# Binding along a strand edge of prefoldin subunit beta

The exposed edge of a β-strand poses a chemical problem. Its backbone can already hydrogen-bond with water, so a binder must replace that water while fitting the surrounding mix of oily, polar and charged side chains. Our site is such an edge, beside helices in prefoldin subunit beta from a Thorarchaeota archaeon.

Target: MAQRLPPALEQEIQRFEALRREHETYQMMLQTLQNELSELKDTLEELGKQPDSTVTFKTIGQIMFRTEKAKLTEEMQDREKSIELRLGTLSKKREAVEAKLKELQAKIQIELGKANPRLQ

Starting minibinder, 84 residues: SVKIINLGGGVTVVNVPEDEEEEDDLSDEEIEENVEAILEQLPGVSREELEEAVEKYKEQGYSGKEVVRLVAEEAVIRNFANSQ

Modelled complex:
Amino acid sequence: MAQRLPPALEQEIQRFEALRREHETYQMMLQTLQNELSELKDTLEELGKQPDSTVTFKTIGQIMFRTEKAKLTEEMQDREKSIELRLGTLSKKREAVEAKLKELQAKIQIELGKANPRLQ
Amino acid sequence: SVKIINLGGGVTVVNVPEDEEEEDDLSDEEIEENVEAILEQLPGVSREELEEAVEKYKEQGYSGKEVVRLVAEEAVIRNFANSQ
């Protein structure tokens, strides 16, 4: 018969797995925002090289619209600041989850040793 | 001639070169040179579409430089729509 873990330990393992999924979500969100920030900075740099009178088009999904360089620059700079703030917030949340994961992992390892002493 | 430049991030610019000493408008031959440049840069538009736009804006009284600019702007939008 397969060996069963104590119910309390199974709950802690489920909590660990839930936190691990939360950590993976923060990792993906951070990577997406970093990629967006990098592209935004590159585009701002190239846009800054264009004459102020340049006719500019911005694509959002399947919609293209005409805009002015100055307005687009301001909107992109505002977006840049927003992304930087979100990156800071999400990075702190990821750190908090990492701390919880380390604590819970240590607890689970101890409890696993108690449940399976022959495997130590 | 007119330049259509993709800057990334979904941003495209249309740059109509200006000679700082420019006092003369574009001739019909120069307008056609810019039509060729647009066709080379935007595969999703046809010569027929561009020539129709040229005649439309000429009939509205635009200068040759404005005709090129307006045709290029229209072409960017048409090319994007045709690529969806």
């Amino acid at each position: 018969m397969a060996q069963r873990l104590p119910p309390a330990l199974e709950q802690e393992i489920q909590r660990f797995e839930a936190l691990r999924r939360e950590h993976e979500t923060y990792q993906m969100m951070l990577q997406t925002l970093q990629n967006e920030l990098s592209e935004l900075k590159d585009t701002l740099e190239e846009l800054g090289k264009q004459p102020d009178s340049t006719v500019t088009f911005k694509t959002i999904g399947q919609i293209m619209f005409r805009t002015e360089k100055a307005k687009l620059t301001e909107e992109m700079q505002d977006r840049e600041k927003s992304i930087e703030l979100r990156l800071g917030t999400l990075s702190k949340k990821r750190e908090a989850v990492e701390a919880k994961l380390k604590e819970l992992q240590a607890k689970i390892q101890i409890e696993l040793g108690k449940a399976n002493p022959r495997l130590q | 001639s007119v330049k259509i430049i993709n800057l990334g991030g979904g941003v495209t610019v249309v740059n109509v070169p200006e000679d700082e000493e420019e006092e003369d408008d574009l001739s019909d031959e120069e307008i056609e040179e810019n039509v060729e440049a647009i066709l080379e840069q935007l595969p999703g538009v046809s010569r027929e579409e561009l020539e129709e736009a040229v005649e439309k804006y000429k009939e509205q009284g635009y200068s040759g430089k404005e005709v090129v600019r307006l045709v290029a702007e229209e072409a960017v939008i048409r090319n994007f729509a045709n690529s969806q």

All the structures and binding effects here are computed, and none is measured.

At the start, binder strand 2 pairs with the target's V55 and F57. Strand 1 and the connecting loop meet the target helix around T43, while binder helix 3 covers the target's F57 and M64. We compare each variant with the baseline, the leading design at that moment.

## 1. E73→Q, I77→R and F80→M

We begin with E73→Q, I77→R and F80→M in helix 3, and predicted binding is far weaker. Originally, E73 forms a salt bridge with target R66, I77 touches target F57, and F80 covers the target's T59, Q62, I63 and M64. The variant cannot be placed reliably. Arginine's charge may suit this oily patch poorly, but we cannot separate the mutations.

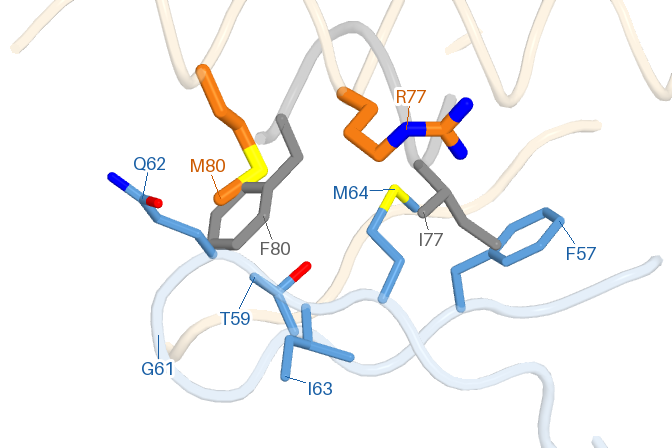
F80→M and I77→R near target F57, T59 and M64, with old side chains gray, new ones orange and target residues blue. Dashes in these pictures mark polar contacts in a single prediction; the text follows the consensus of the predictions, so the two can differ.

## 2. L7→F

With L7→F in strand 1, the modelled interface deteriorates sharply. Leucine rests against target E46 and L47 while its backbone hydrogen-bonds to target T43. No trustworthy arrangement emerges with phenylalanine, whose rigid ring is perhaps too bulky here.

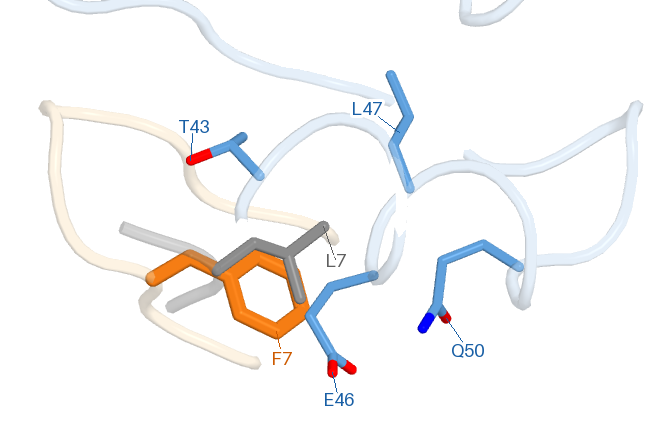
L7→F overlaid on the earlier pose, beside target T43, E46 and L47.

## 3. V14→L

V14→L, in strand 2, is expected to help. The backbone hydrogen bond to target V55 stays, and the side chain shifts its contact from target F57 to V55. In the binder's loop, G10 gains a hydrogen bond to target T59 as G9 loses one to target K58. Leucine's longer reach plausibly gives a better hydrophobic fit. This becomes the baseline.

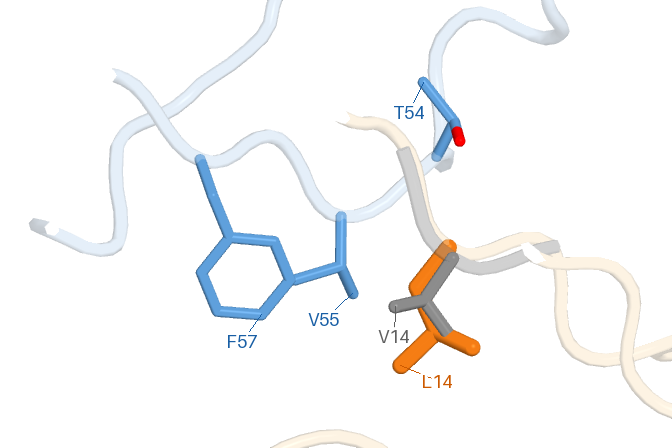
V14→L with target T54, V55 and F57.

## 4. I5→T, G9→N and V13→Y

Combining I5→T, G9→N and V13→Y across the two strands and their loop leaves predicted affinity about level. N9 hydrogen-bonds to target T43, and Y13 to target E46 and Q50, while T5 finds no lasting partner. However, binder L7 and G8 lose their backbone bonds to T43, so gains and losses may cancel. We keep the baseline.

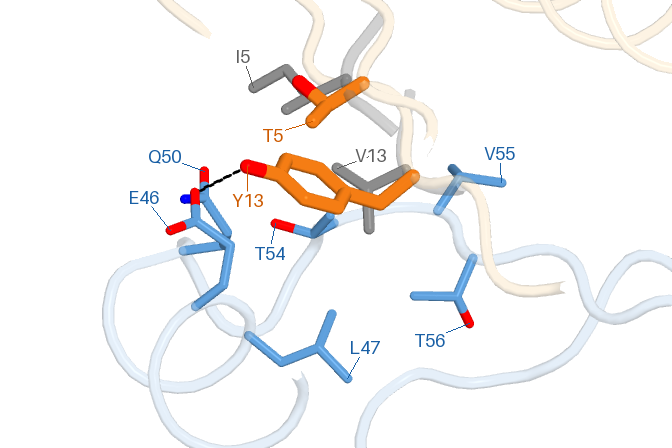
V13→Y and I5→T near target E46, Q50, T54 and T56.

## 5. L14→E

Next is L14→E, and predicted affinity decreases steeply. Leucine lies against target V55, whereas the glutamate variant has no dependable placement. A likely reason is the cost of stripping water from a charge beside a hydrophobic strand.

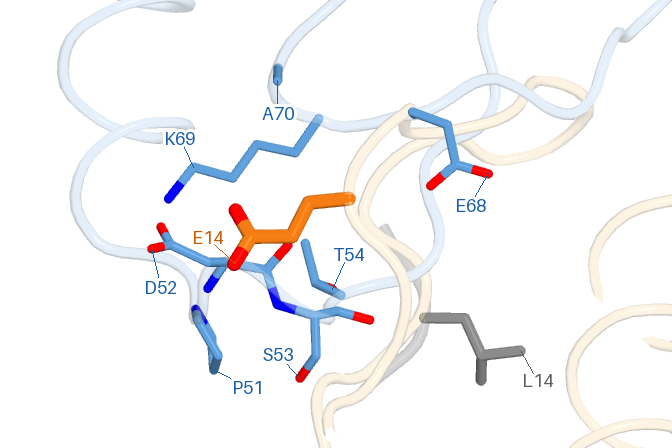
L14→E superimposed on the earlier pose, with target residues including D52, S53 and T54.

## 6. G10→Q

The loop mutation G10→Q is expected to hurt badly. Glycine pairs with the backbone of target T59, and with glutamine the binder's position becomes uncertain. The turn may need a backbone shape that glycine adopts more easily than other residues.

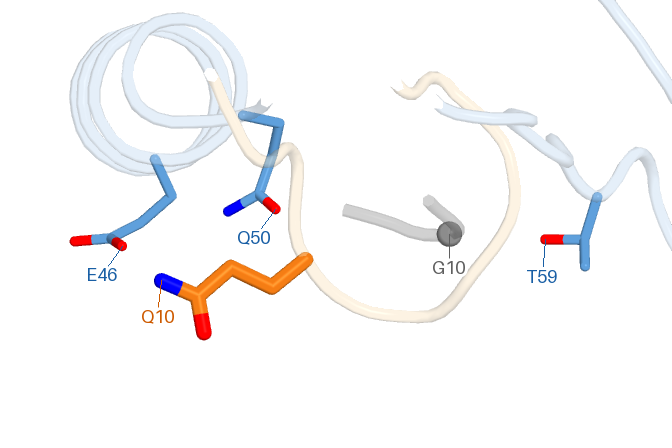
G10→Q laid over the earlier pose, with target E46, Q50 and T59.

## 7. G10→A

With the smaller change G10→A, predicted binding is again much weaker. Alanine keeps the backbone pairing with target T59 and touches that residue, although glycine's additional hydrogen bond to it is gone. These modest changes hardly explain so large a drop, and strain in the turn is a possible cause.

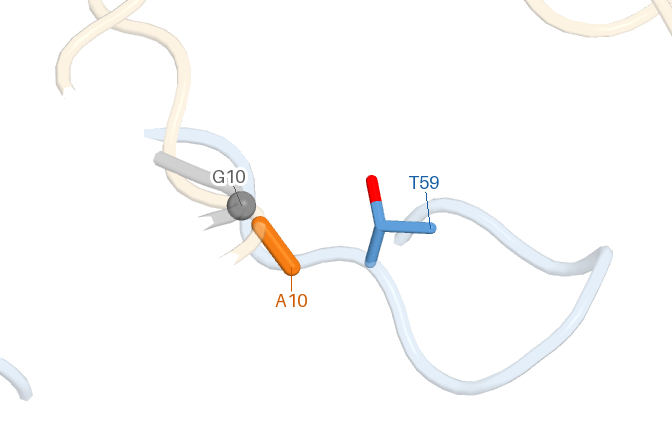
G10→A beside target T59.

## 8. I5→Q, G9→M and T12→V

Now take I5→Q, G9→M and T12→V together: the modelled interface improves greatly. Where glycine offered a backbone bond to target E39, M9 lays a side chain across the target helix at E39, L40 and T43. On strand 2, V12 keeps its backbone pairing and adds contact with target F57 and M64. Q5, like isoleucine, only grazes target Q50.

Burying more nonpolar surface probably outweighs the loss of binder G8's bond to target T43 and binder V76's contact with target M64. No single mutation can take the credit, and all three enter the baseline.

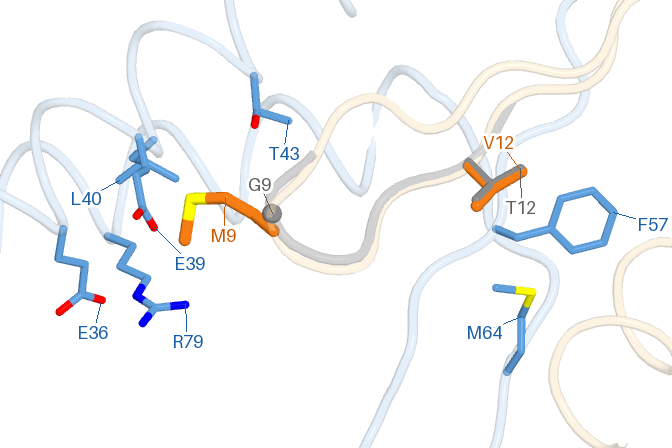
T12→V and G9→M among target E39, L40, T43, F57 and M64.

## 9. E18→Y

E18→Y makes little difference to predicted binding. This loop glutamate only brushes target S53, and tyrosine makes no persistent contact, so the position seems peripheral. Binder V12 loses its side-chain contact with target F57 at no evident cost. The baseline stands.

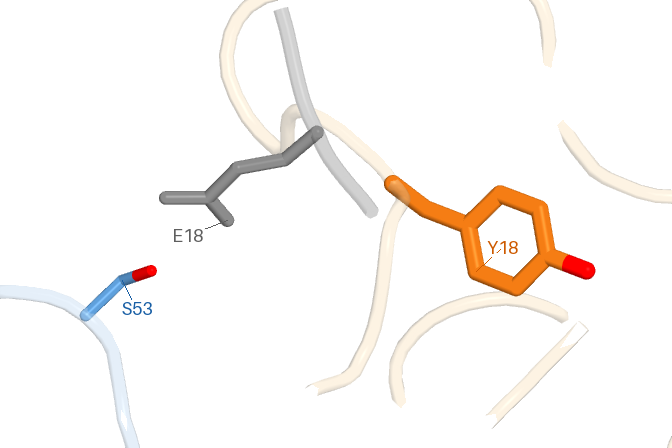
E18→Y near target S53.

## 10. I77→L

After I77→L in helix 3, predicted affinity holds steady. Leucine still touches target F57 and also reaches M64. Either hydrophobic isomer appears adequate, and I77 stays.

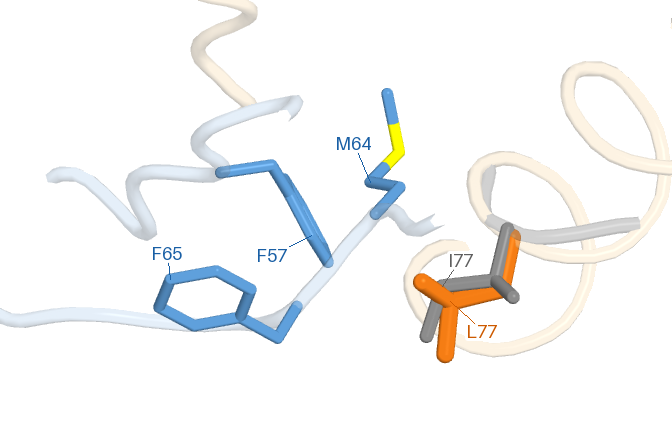
I77→L with target F57, M64 and F65.

## 11. G10→P

Back in the loop, G10→P makes predicted binding far weaker. The baseline's backbone pairing with target T59 gives way to an uncertain arrangement. Proline restricts the backbone and lacks an amide hydrogen, but since alanine and glutamine also fare poorly, losing glycine is probably the shared problem.

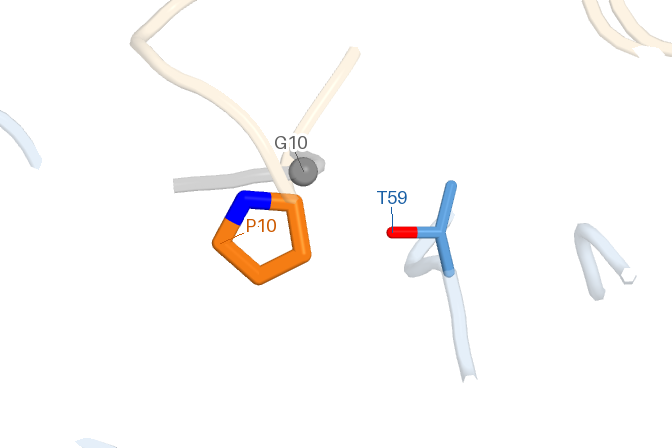
G10→P next to target T59.

## 12. M9→L, E18→A and F80→M

When M9→L, E18→A and F80→M come together, predicted affinity decreases. L9 meets the same target residues as methionine, and A18 has no stable partner. M80 retains target Q62 and M64 but loses T59 and I63, while binder V12's side chain leaves target F57. The missing aromatic ring is a reasonable suspect, though its effect is not isolated.

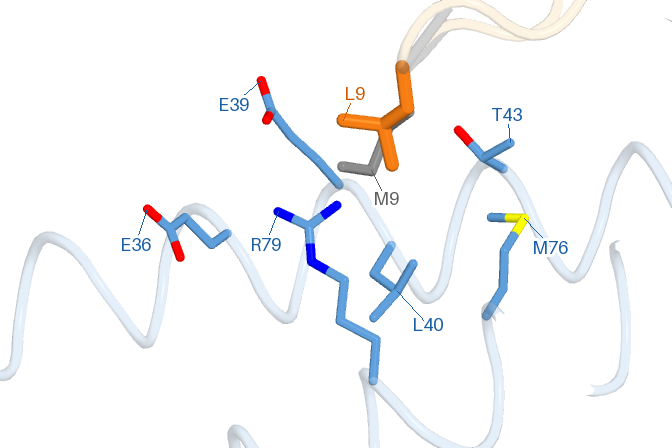
M9→L with target E39, L40, T43 and their neighbors.

## 13. Q84→R

At the binder's C-terminus, Q84→R is expected to be roughly neutral. Arginine preserves the contact with target Q62 and adds a hydrogen bond to its backbone. At a chain end, such a bond may do little more than replace one to water. The baseline keeps Q84.

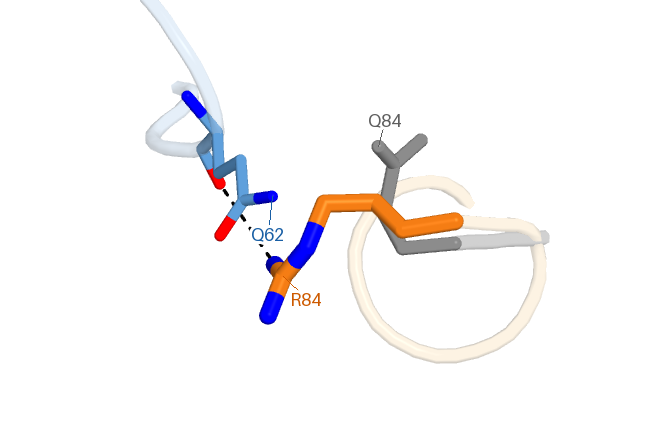
Q84→R beside target Q62.

## 14. E73→I

E73→I in helix 3 leaves the modelled interface about as good as before. Isoleucine gives up the salt bridge to target R66 but still touches target V55 and F57, and binder V76 regains target M64. Either the bridge contributes little or hydrophobic contact compensates. The mutation is not carried forward.

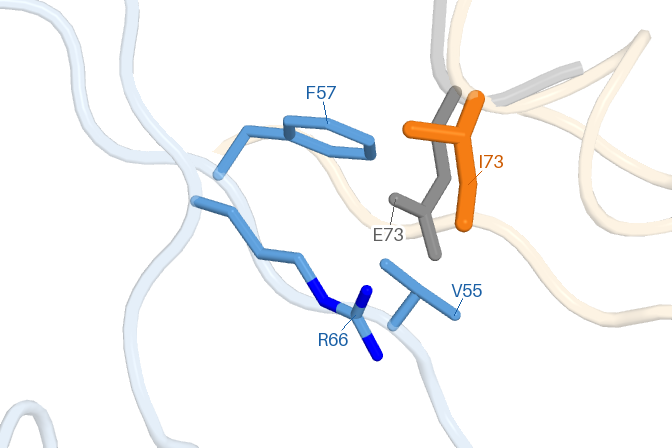
E73→I with target V55, F57 and R66.

## 15. L14→Q

For L14→Q, the modelled interface deteriorates severely. In the current baseline, leucine touches both V55 and F57 of the target, and the glutamine variant finds no convincing fit. Glutamine is neutral, so polarity, more than charge alone, probably explains both this result and glutamate's.

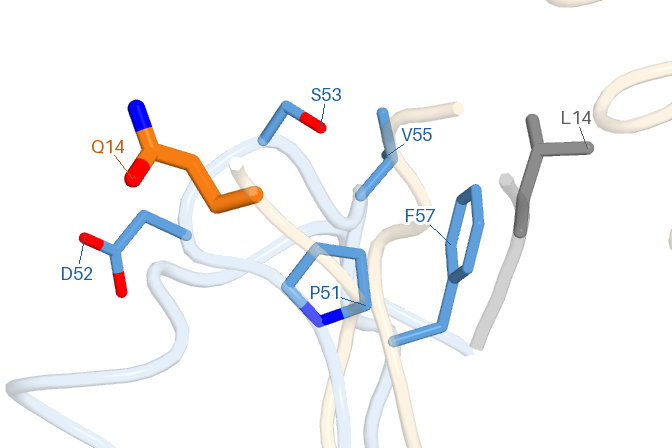
L14→Q overlaid on the earlier pose, near target S53, V55 and F57.

## 16. E73→V

With E73→V, predicted binding is essentially unchanged. Valine keeps target F57 but loses V55 and the R66 salt bridge, while binder V76 again reaches target M64. The charge pair once more looks dispensable, though the baseline retains E73.

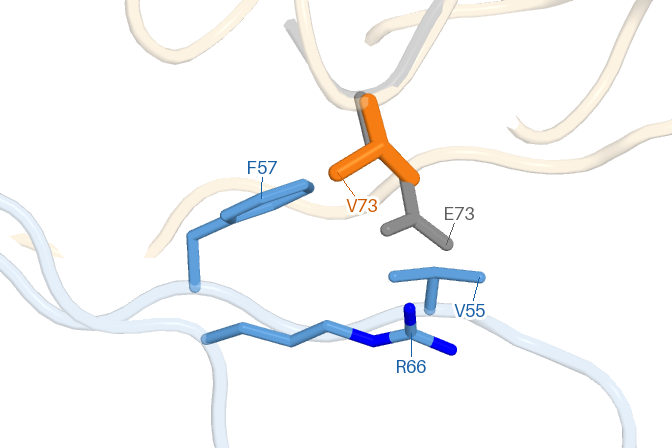
E73→V near target V55, F57 and R66.

## 17. L14→M

L14→M is expected neither to help nor to hurt appreciably. Methionine maintains the backbone bond and side-chain contact with target V55, though it loses F57. It resembles glutamine in size, which suggests that hydrophobic character is what matters here. Leucine stays.

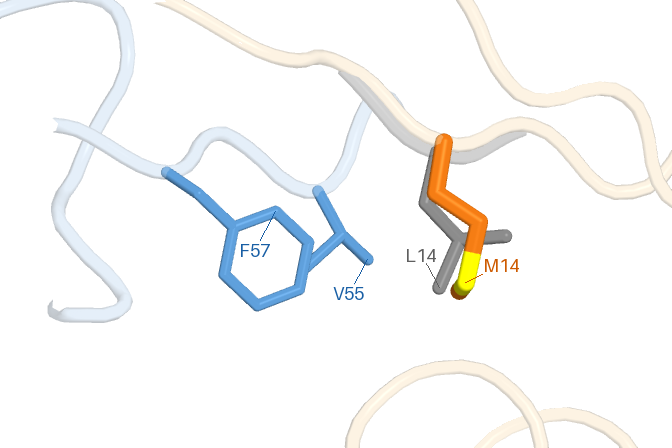
L14→M beside target V55 and F57.

## 18. F80→Y

F80→Y in helix 3 gives much the same predicted affinity. The ring still covers target T59, Q62, I63 and M64, and tyrosine adds a hydrogen bond to the backbone of target G61. That bond may just repay the cost of taking the hydroxyl out of water. We retain phenylalanine.

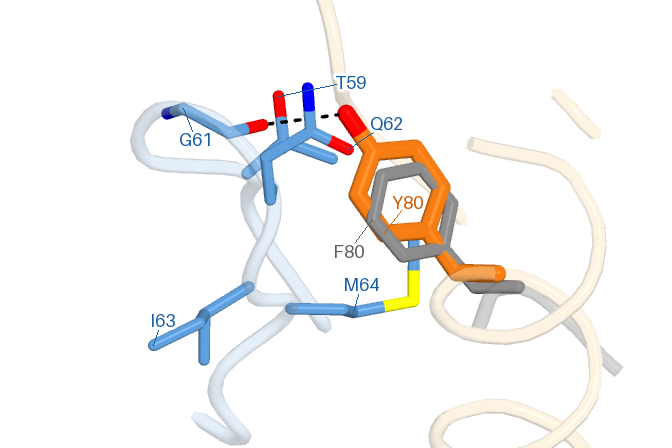
F80→Y with target T59, G61, Q62, I63 and M64.

## What this target wants from a binder

The best design overall is variant 8, which carries I5→Q, G9→M, T12→V and V14→L. Its predicted binding is far stronger than the starting design's, and its interface is modelled with confidence.

Final sequence: SVKIQNLGMGVVVLNVPEDEEEEDDLSDEEIEENVEAILEQLPGVSREELEEAVEKYKEQGYSGKEVVRLVAEEAVIRNFANSQ

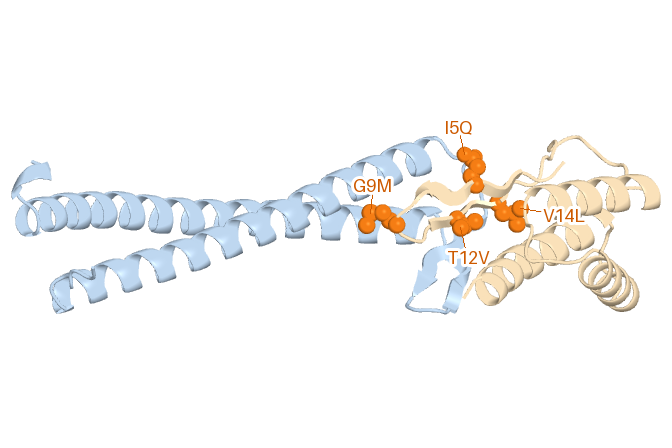
The whole final complex, with the target pale blue, the binder pale orange and side chains that differ from the start as orange spheres.

The predictions favor a paired strand surrounded by hydrophobic side chains. Binder G10, V12 and L14 hydrogen-bond to the backbone of target T59, F57 and V55, respectively. Position 10 does best as glycine, and position 14 as leucine or methionine. Against the target helix, the favored design keeps L7 and V11 and adds M9, whose benefit is seen only together with Q5 and V12.

On binder helix 3, the models accept isoleucine or leucine at 77 over target F57, and phenylalanine or tyrosine at 80 over the target patch from T59 to M64. Position 73 can do without its salt bridge, and extra hydrogen bonds from 80 or 84 bring no clear predicted gain.

The changes to avoid, according to these predictions, are replacing glycine at binder position 10, putting a polar or charged side chain at 14, and enlarging L7 to phenylalanine. Less certainly, they also argue against giving up the aromatic ring at 80.